The target is a phosphopantetheine attachment site from Nannocystis, possibly one domain of a larger protein, and the starting design is a three-helix minibinder of 81 residues. Every structure and binding effect described here is computed rather than measured.

Target sequence: MDGIIDNDLILARVRALIAESVRQPAAAIPLDARVDGGELGIDSLGLIKLMVRIEEAFDITMPDLAAPGAAPFGSVREVAALVARQVAARQAGGGQ

Starting design: SPPEKRRVRRAFIILANVLREAIKEMSGEDLEITEALLAKIEWLIEQLDKAKTDEEISILLDEFFETLDIFAEIERRRRNQ

The two are predicted to dock like this:
Amino acid sequence: MDGIIDNDLILARVRALIAESVRQPAAAIPLDARVDGGELGIDSLGLIKLMVRIEEAFDITMPDLAAPGAAPFGSVREVAALVARQVAARQAGGGQ
Amino acid sequence: SPPEKRRVRRAFIILANVLREAIKEMSGEDLEITEALLAKIEWLIEQLDKAKTDEEISILLDEFFETLDIFAEIERRRRNQ
């Protein structure tokens, strides 16, 4: 089903949003680079901006970055996997 | 689909809380800039609470992104001086 869940398209879209945040071509963003922790040069403000852009692009809710004990998002692949889970949850639950 | 008010409000609140914590450790020009950003975000939250339509919510979200872009540029210029 082309329009329900396509993990490759989600990964490409997340990579593109990250690329826009750091003003680089998407091809320059390594899939295994960490999104948090400074490797890509994204600070706390940039992470919030990125997460909001992701939420709007996929019509999902991302974890609270400021929550005590919040797990880091990890790599570009791991962020895309999180997004895929949230998209699947939205579609399966009808608004959960 | 249009932006969901509760999700947008949550994003604004997250940023406001981050800024409130950051201010506790700041002084000088950094403090003034961060207080200005916080005041703008607090104003956006107030407008969002009054918003009644998806169009109004979308406009406020656009203002939020523009505000973040403006403040990112301010910080970039300060680091390059």

The binder meets the target mainly through helices 1 and 3. On helix 1, Arg7 and Arg10 reach an acidic patch formed by target Glu55, Glu56 and Asp59, and hydrogen-bond to the adjoining loop's backbone. On helix 3, Leu61, Phe65 and Leu68 lie along the target helix from Lys49 to Glu56, while Asp69 pairs with target Lys49. Binder Leu15 and Leu37 cover target Ile48 and Leu45, respectively.

## Leu15Ile/Leu61Phe

Leu15Ile/Leu61Phe is predicted to be strongly unfavorable for binding. The leucines rested against target Ile48 and Glu56, respectively, and the mutant cannot be placed reliably. Both replacements remain hydrophobic, so shape may be the problem. The starting sequence remains the working design.

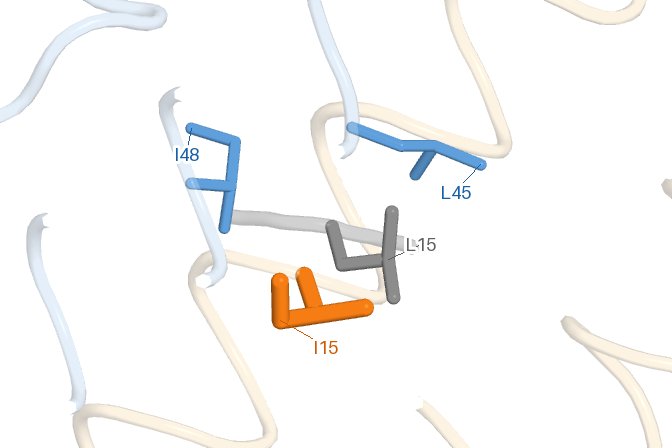
Leu15Ile near target Leu45 and Ile48, with the old side chain gray, the new one orange and target residues blue. Throughout, dashed lines are the polar contacts of just the one model drawn; the description keeps to bonds found in a majority of the models.

## Glu4Arg/Asp54Glu/Phe64Trp

The Glu4Arg/Asp54Glu/Phe64Trp complex is predicted to be tighter than that of the working design. Arg4 forms a salt bridge with target Glu56, replacing an unengaged, like-charged glutamate. Where Phe64 only grazed target Ile48 and Val52, the larger indole settles against both and Lys49. Binder Glu54 stays clear of the interface, while Leu61 gains target Val52 and Phe71 gains target Leu45. Charge matching and fuller packing could both contribute, and all three mutations enter the working design.

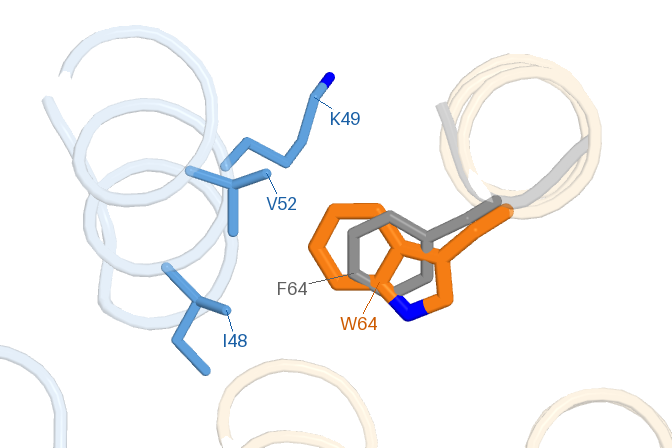
Phe64Trp beside target Ile48, Lys49 and Val52.

## Arg4Tyr/Ile14Phe/Val18Tyr

Arg4Tyr/Ile14Phe/Val18Tyr undermines the modelled interaction. The binder adopts a different pose: position 4 trades its salt bridge with target Glu56 for contact with Leu45 and Lys49, Phe14 leaves target Ile48 for the loop from Asp64 to Pro68, and Tyr18 meets target Pro68. The rings find partners, but apparently cannot replace the original arrangement.

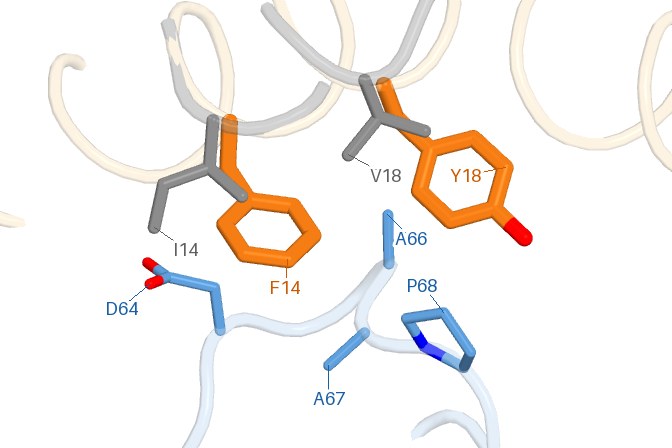
Ile14Phe and Val18Tyr near target Asp64, Ala66, Ala67 and Pro68, with the old binder laid onto the new pose.

## Arg7Lys/Val8Pro/Leu15Ile

With Arg7Lys/Val8Pro/Leu15Ile, the binder is expected to become weaker. Lys7 keeps the charge but none of arginine's contacts with the acidic patch and loop. The pose shifts, and binder Arg4 loses target Glu56, although Arg79 gains target Asp43 and Ile15 still meets target Ile48. Proline, lacking a backbone NH, may also distort helix 1.

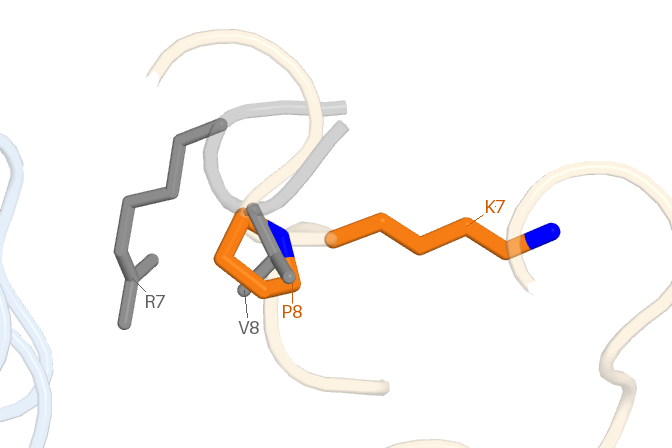
Arg7Lys and Val8Pro, with the old binder laid onto the new pose and no target residue close enough to draw.

## Arg7Glu/Leu15Asn/Phe65Tyr

For Arg7Glu/Leu15Asn/Phe65Tyr, predicted association is heavily disfavored, and no dependable pose emerges. Glutamate would face the target carboxylates that Arg7 paired with, making repulsion plausible. The other mutations add polarity where Leu15 met target Ile48 and Phe65 covered target Val52.

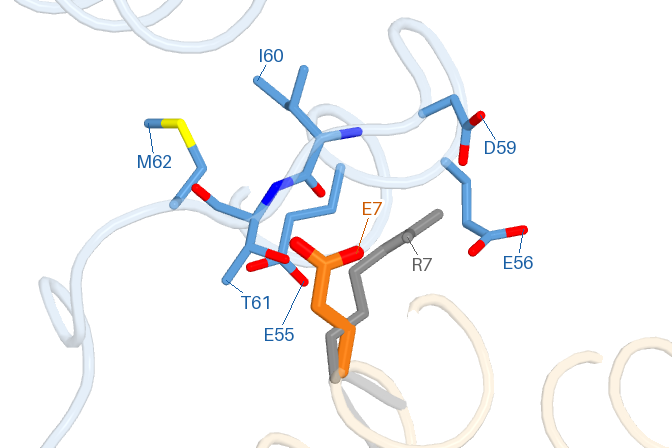
Arg7Glu laid onto the earlier pose, near target Glu55, Glu56, Asp59 and Ile60.

## Leu61Tyr/Phe65Gln

Leu61Tyr/Phe65Gln is roughly neutral for predicted binding. Tyr61 keeps leucine's contacts with target Val52 and Glu56, whereas Gln65 gives up Val52 and only brushes target Lys49 and Arg53. Binder Ala11 closes on target Val52 and Arg79 pairs with target Asp43, perhaps compensating. The working design stays unchanged.

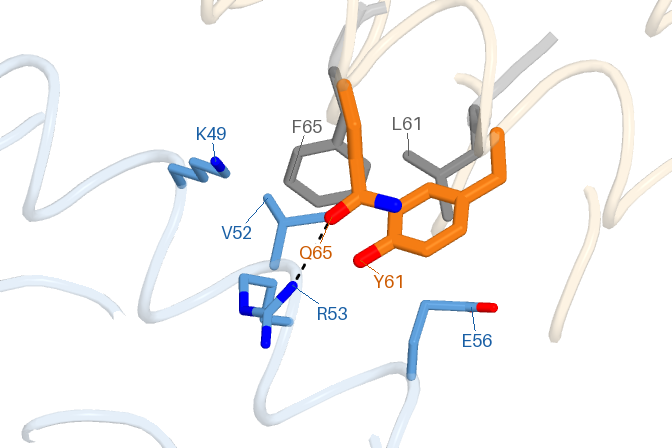
Leu61Tyr and Phe65Gln beside target Lys49, Val52, Arg53 and Glu56.

## Arg10Tyr/Ile14Val/Phe65Trp

The Arg10Tyr/Ile14Val/Phe65Trp complex is computed to be far looser. Its geometry is uncertain, but tyrosine cannot reproduce Arg10's salt bridge with target Glu55. Valine also offers less surface to target Ile48, and tryptophan may crowd the site Phe65 filled.

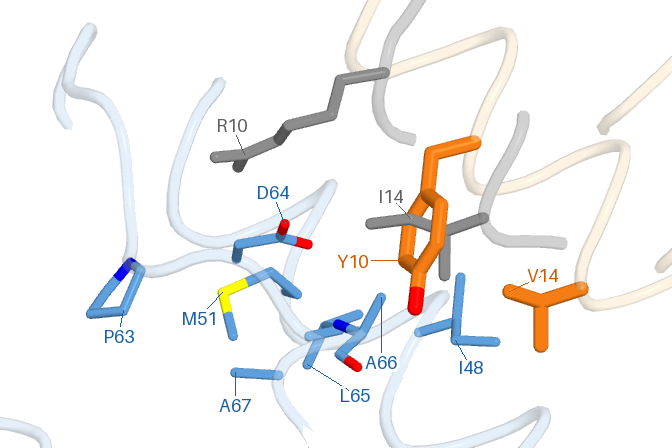
Arg10Tyr and Ile14Val near target Ile48, Met51 and the loop from Pro63 to Ala67.

## Arg4Ser/Leu15Ile/Leu68Lys

Arg4Ser/Leu15Ile/Leu68Lys severely undermines the predicted interaction, leaving no trustworthy pose. Serine cannot form Arg4's salt bridge with target Glu56, and Lys68 would put a positive charge where leucine lay against target Lys49. Neither effect can be separated from Leu15Ile.

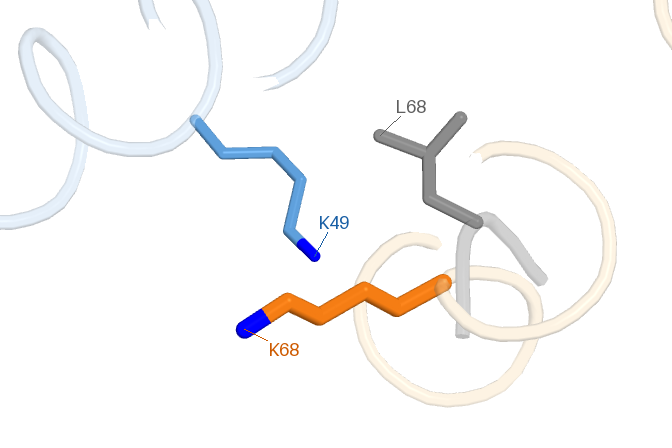
Leu68Lys laid onto the earlier pose, beside target Lys49.

## Arg7His/Arg10Tyr

Once Arg7His/Arg10Tyr is introduced, the binder is predicted to be much weaker. The model settles on no reliable placement. Both arginines combined salt bridges with hydrogen bonds to the target backbone, a job that largely neutral rings seem poorly suited to.

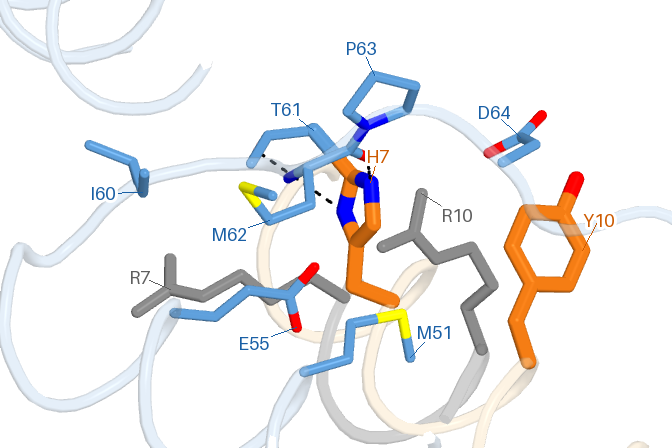
Arg7His and Arg10Tyr near target Glu55 and the loop from Ile60 to Asp64.

## Arg4Glu/Phe65His/Leu68Val

With Arg4Glu/Phe65His/Leu68Val, modelled association is strongly disfavored. Position 4 loses target Glu56, and so does binder Arg7. His65 merely skims target Lys49, abandoning Val52 and Arg53, while Val68 keeps Lys49 and adds Leu45. Charge pairing and packing erode together, which may explain the large drop.

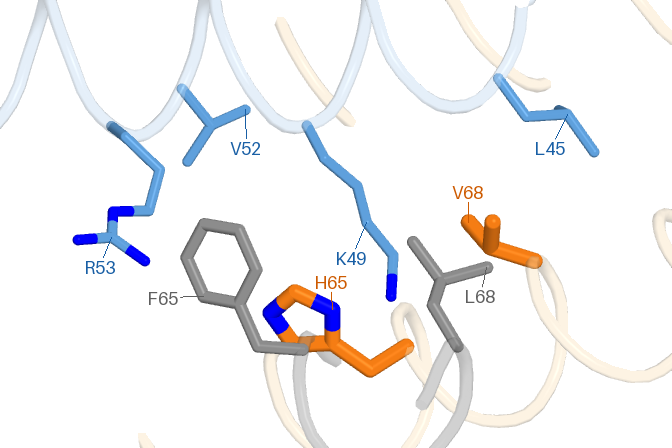
Phe65His and Leu68Val beside target Leu45, Lys49, Val52 and Arg53.

## Arg7Met/Phe65Leu

Arg7Met/Phe65Leu is unfavorable for predicted binding. Methionine still lies against target Glu55, but has no guanidinium for the salt bridges and backbone hydrogen bonds. Leu65 retains only a glancing contact with target Lys49. A salt bridge from binder Arg79 to target Asp43 apparently cannot cover these losses.

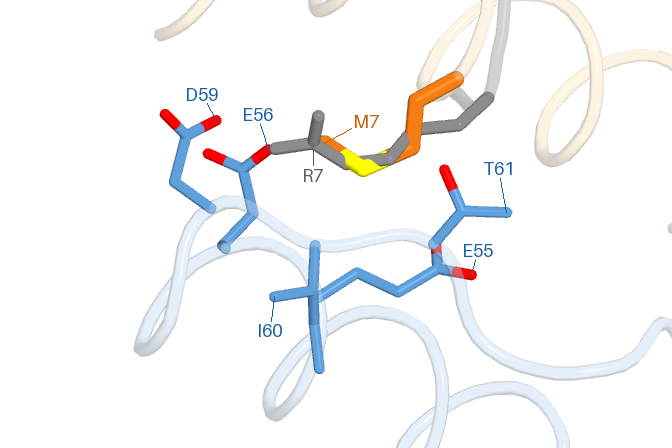
Arg7Met near target Glu55, Glu56, Asp59, Ile60 and Thr61.

## Arg4Gln/Arg7Gln

The Arg4Gln/Arg7Gln mutant is expected to bind far less tightly. Gln4 makes no lasting contact, and Gln7 keeps only the hydrogen bond to the backbone of target Ile60. The salt bridges to target Glu56 and Asp59 disappear, suggesting that polarity without charge is insufficient here.

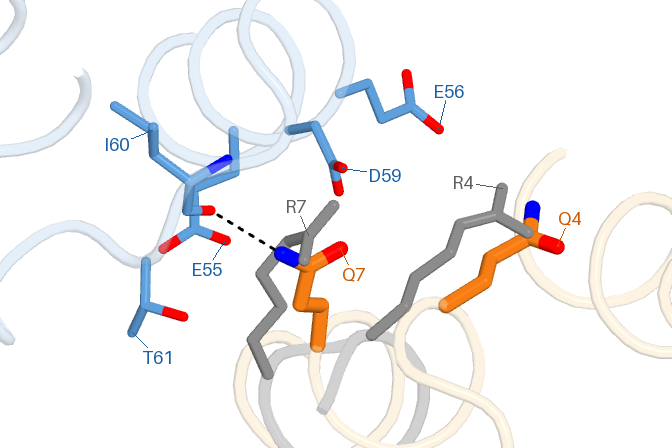
Arg4Gln and Arg7Gln near target Glu55, Glu56, Asp59 and Ile60.

## Arg7Lys/Ala11Arg/Val18Ile

Arg7Lys/Ala11Arg/Val18Ile weakens the computed interaction. Lys7 holds the backbone of target Ile60 but forms no salt bridge. Arg11 reaches target Glu55, Asp64 and the Met62 backbone, while binder Arg10 loses Glu55 and Met62, so the new arginine seems largely to displace its neighbor. Ile18 remains marginal, and binder Ile14 loses target Ile48.

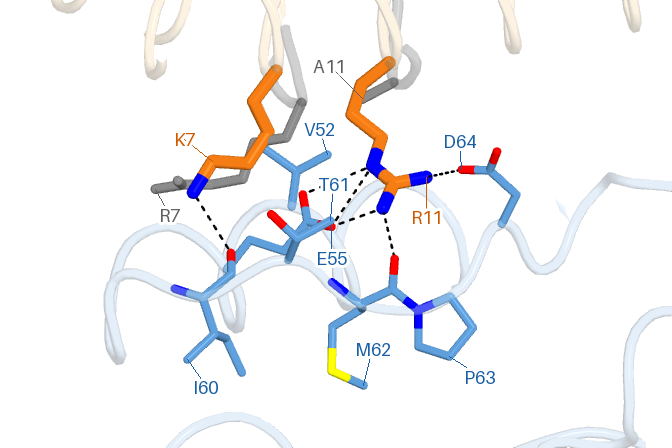
Arg7Lys and Ala11Arg near target Val52, Glu55, Ile60, Met62 and Asp64.

## Leu37Phe/Ile59Ser

With Leu37Phe/Ile59Ser, the binder is predicted to become tighter. Neither position, on helices 2 and 3 respectively, touches the target consistently in the working design or the mutant. The contacts therefore do not explain the gain, though an adjustment within the bundle is possible. Both mutations are carried forward.

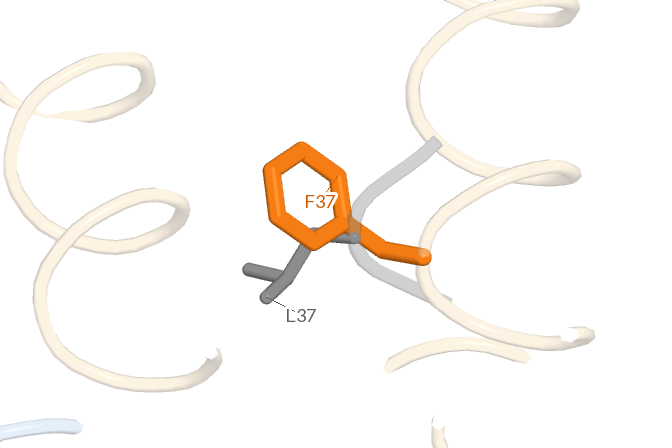
Leu37Phe, with no target residue close enough to draw.

## Pro3Ala/Val18Thr

For Pro3Ala/Val18Thr, predicted association is disfavored relative to the updated working design. Ala3 loses proline's contact with Gln96, at the target's C terminus. Thr18 grazes target Leu45 and Ile48 as valine did, but brings a hydroxyl to that nonpolar surface. Either change could be responsible.

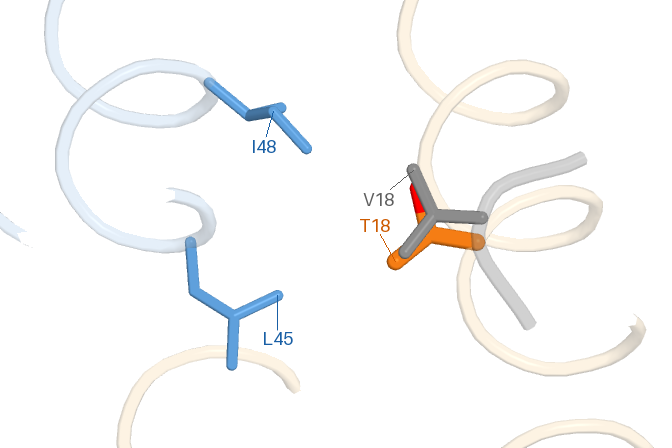
Val18Thr near target Leu45 and Ile48.

## Val8Ala/Val18Thr

Val8Ala/Val18Thr is expected to be unfavorable for binding. Ala8 loses a faint contact with target Glu56, and Thr18 lightly touches target Ser44, Leu45 and Ile48. These small changes explain little. Both Thr18 mutants fall behind, hinting at a nonpolar preference, although threonine is never tested alone.

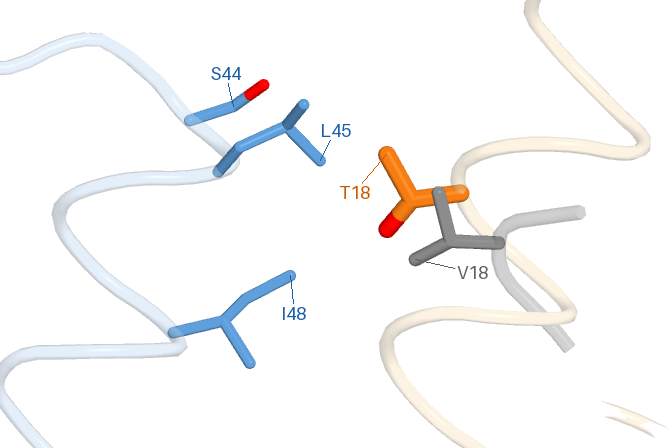
Val18Thr near target Ser44, Leu45 and Ile48.

## Ala11Met/Leu61Tyr

The Ala11Met/Leu61Tyr complex is predicted to be much less tight. Yet Met11 extends alanine's slight contact with target Val52 across Ile48, Met51 and Val52, and Tyr61 keeps target Val52 and Glu56. Added contact does not explain a loss. Since Tyr61 was tolerated alongside Gln65, the bulk of Met11, or of the pair, may be straining the fit.

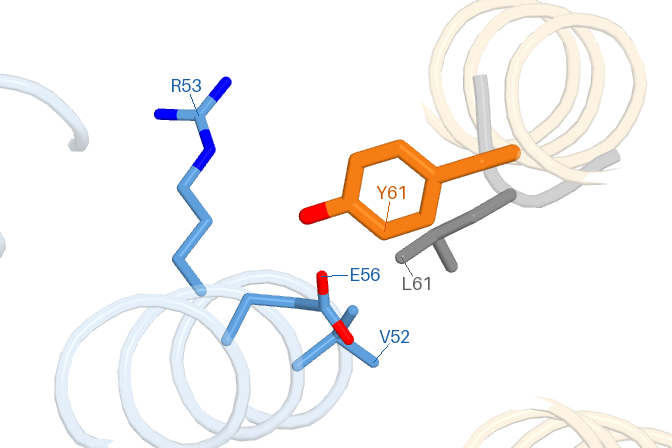
Leu61Tyr beside target Val52, Arg53 and Glu56.

## Pro3Ala/Arg10His/Leu68Phe

Pro3Ala/Arg10His/Leu68Phe greatly undermines the modelled interaction. His10 rests against target Ala66, giving up the salt bridge with Glu55 and hydrogen bonds to the Met62 and Pro63 backbone. Ala3 again loses target Gln96. Phe68 extends its contact from target Lys49 to Leu45 and Ile48, apparently without making up the difference.

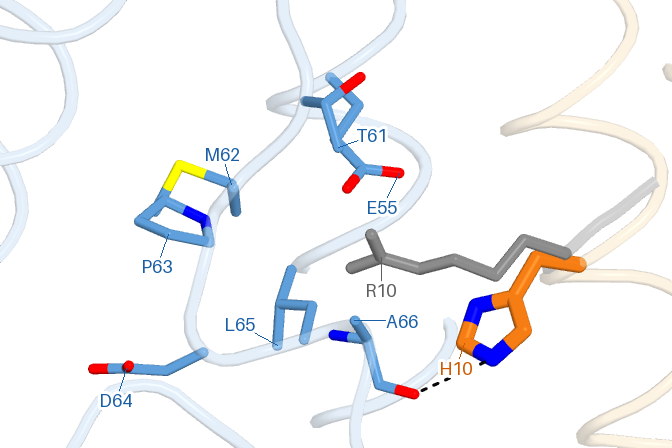
Arg10His near target Glu55, Met62, Pro63 and Ala66.

## What the target wants

The best design carries Glu4Arg/Leu37Phe/Asp54Glu/Ile59Ser/Phe64Trp. It is predicted to bind far better than the start, with a confidently modelled interface.

Final design: SPPRKRRVRRAFIILANVLREAIKEMSGEDLEITEAFLAKIEWLIEQLDKAKTEEEISSLLDEWFETLDIFAEIERRRRNQ

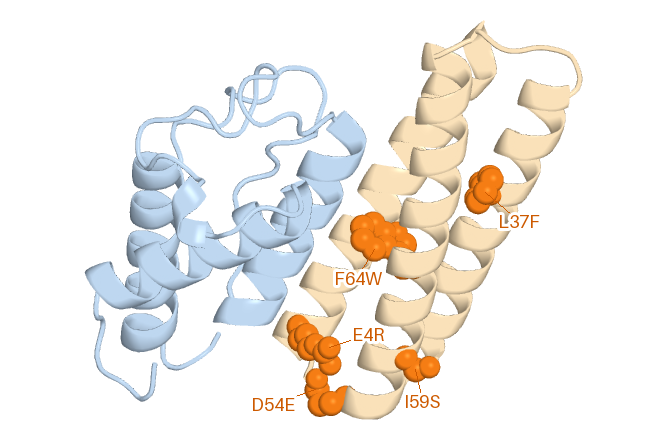
The final complex, with the target pale blue, the binder pale orange and side chains that differ from the start as orange spheres.

The predictions favor arginines at binder positions 4, 7 and 10, facing target Glu55, Glu56 and Asp59, with the latter two arginines also hydrogen-bonding to the loop backbone. Every mutant replacing one of them fares worse, even with lysine at 7, though always alongside other mutations.

They also favor nonpolar coverage of target Leu45, Ile48, Val52 and the stem of Lys49, supplied by binder Ile14, Leu61, Trp64, Phe65, Leu68, Phe71 and Ala72. Positions 61 and 65 show some latitude, accepting tyrosine and glutamine together. At the edges, binder Asp69 and Arg79 pair with target Lys49 and Asp43.

The changes to avoid, on these predictions, are neutral or acidic replacements for the arginines, large side chains at binder position 11, and probably threonine at 18 or lysine at 68. Extra contacts alone do not promise a better design.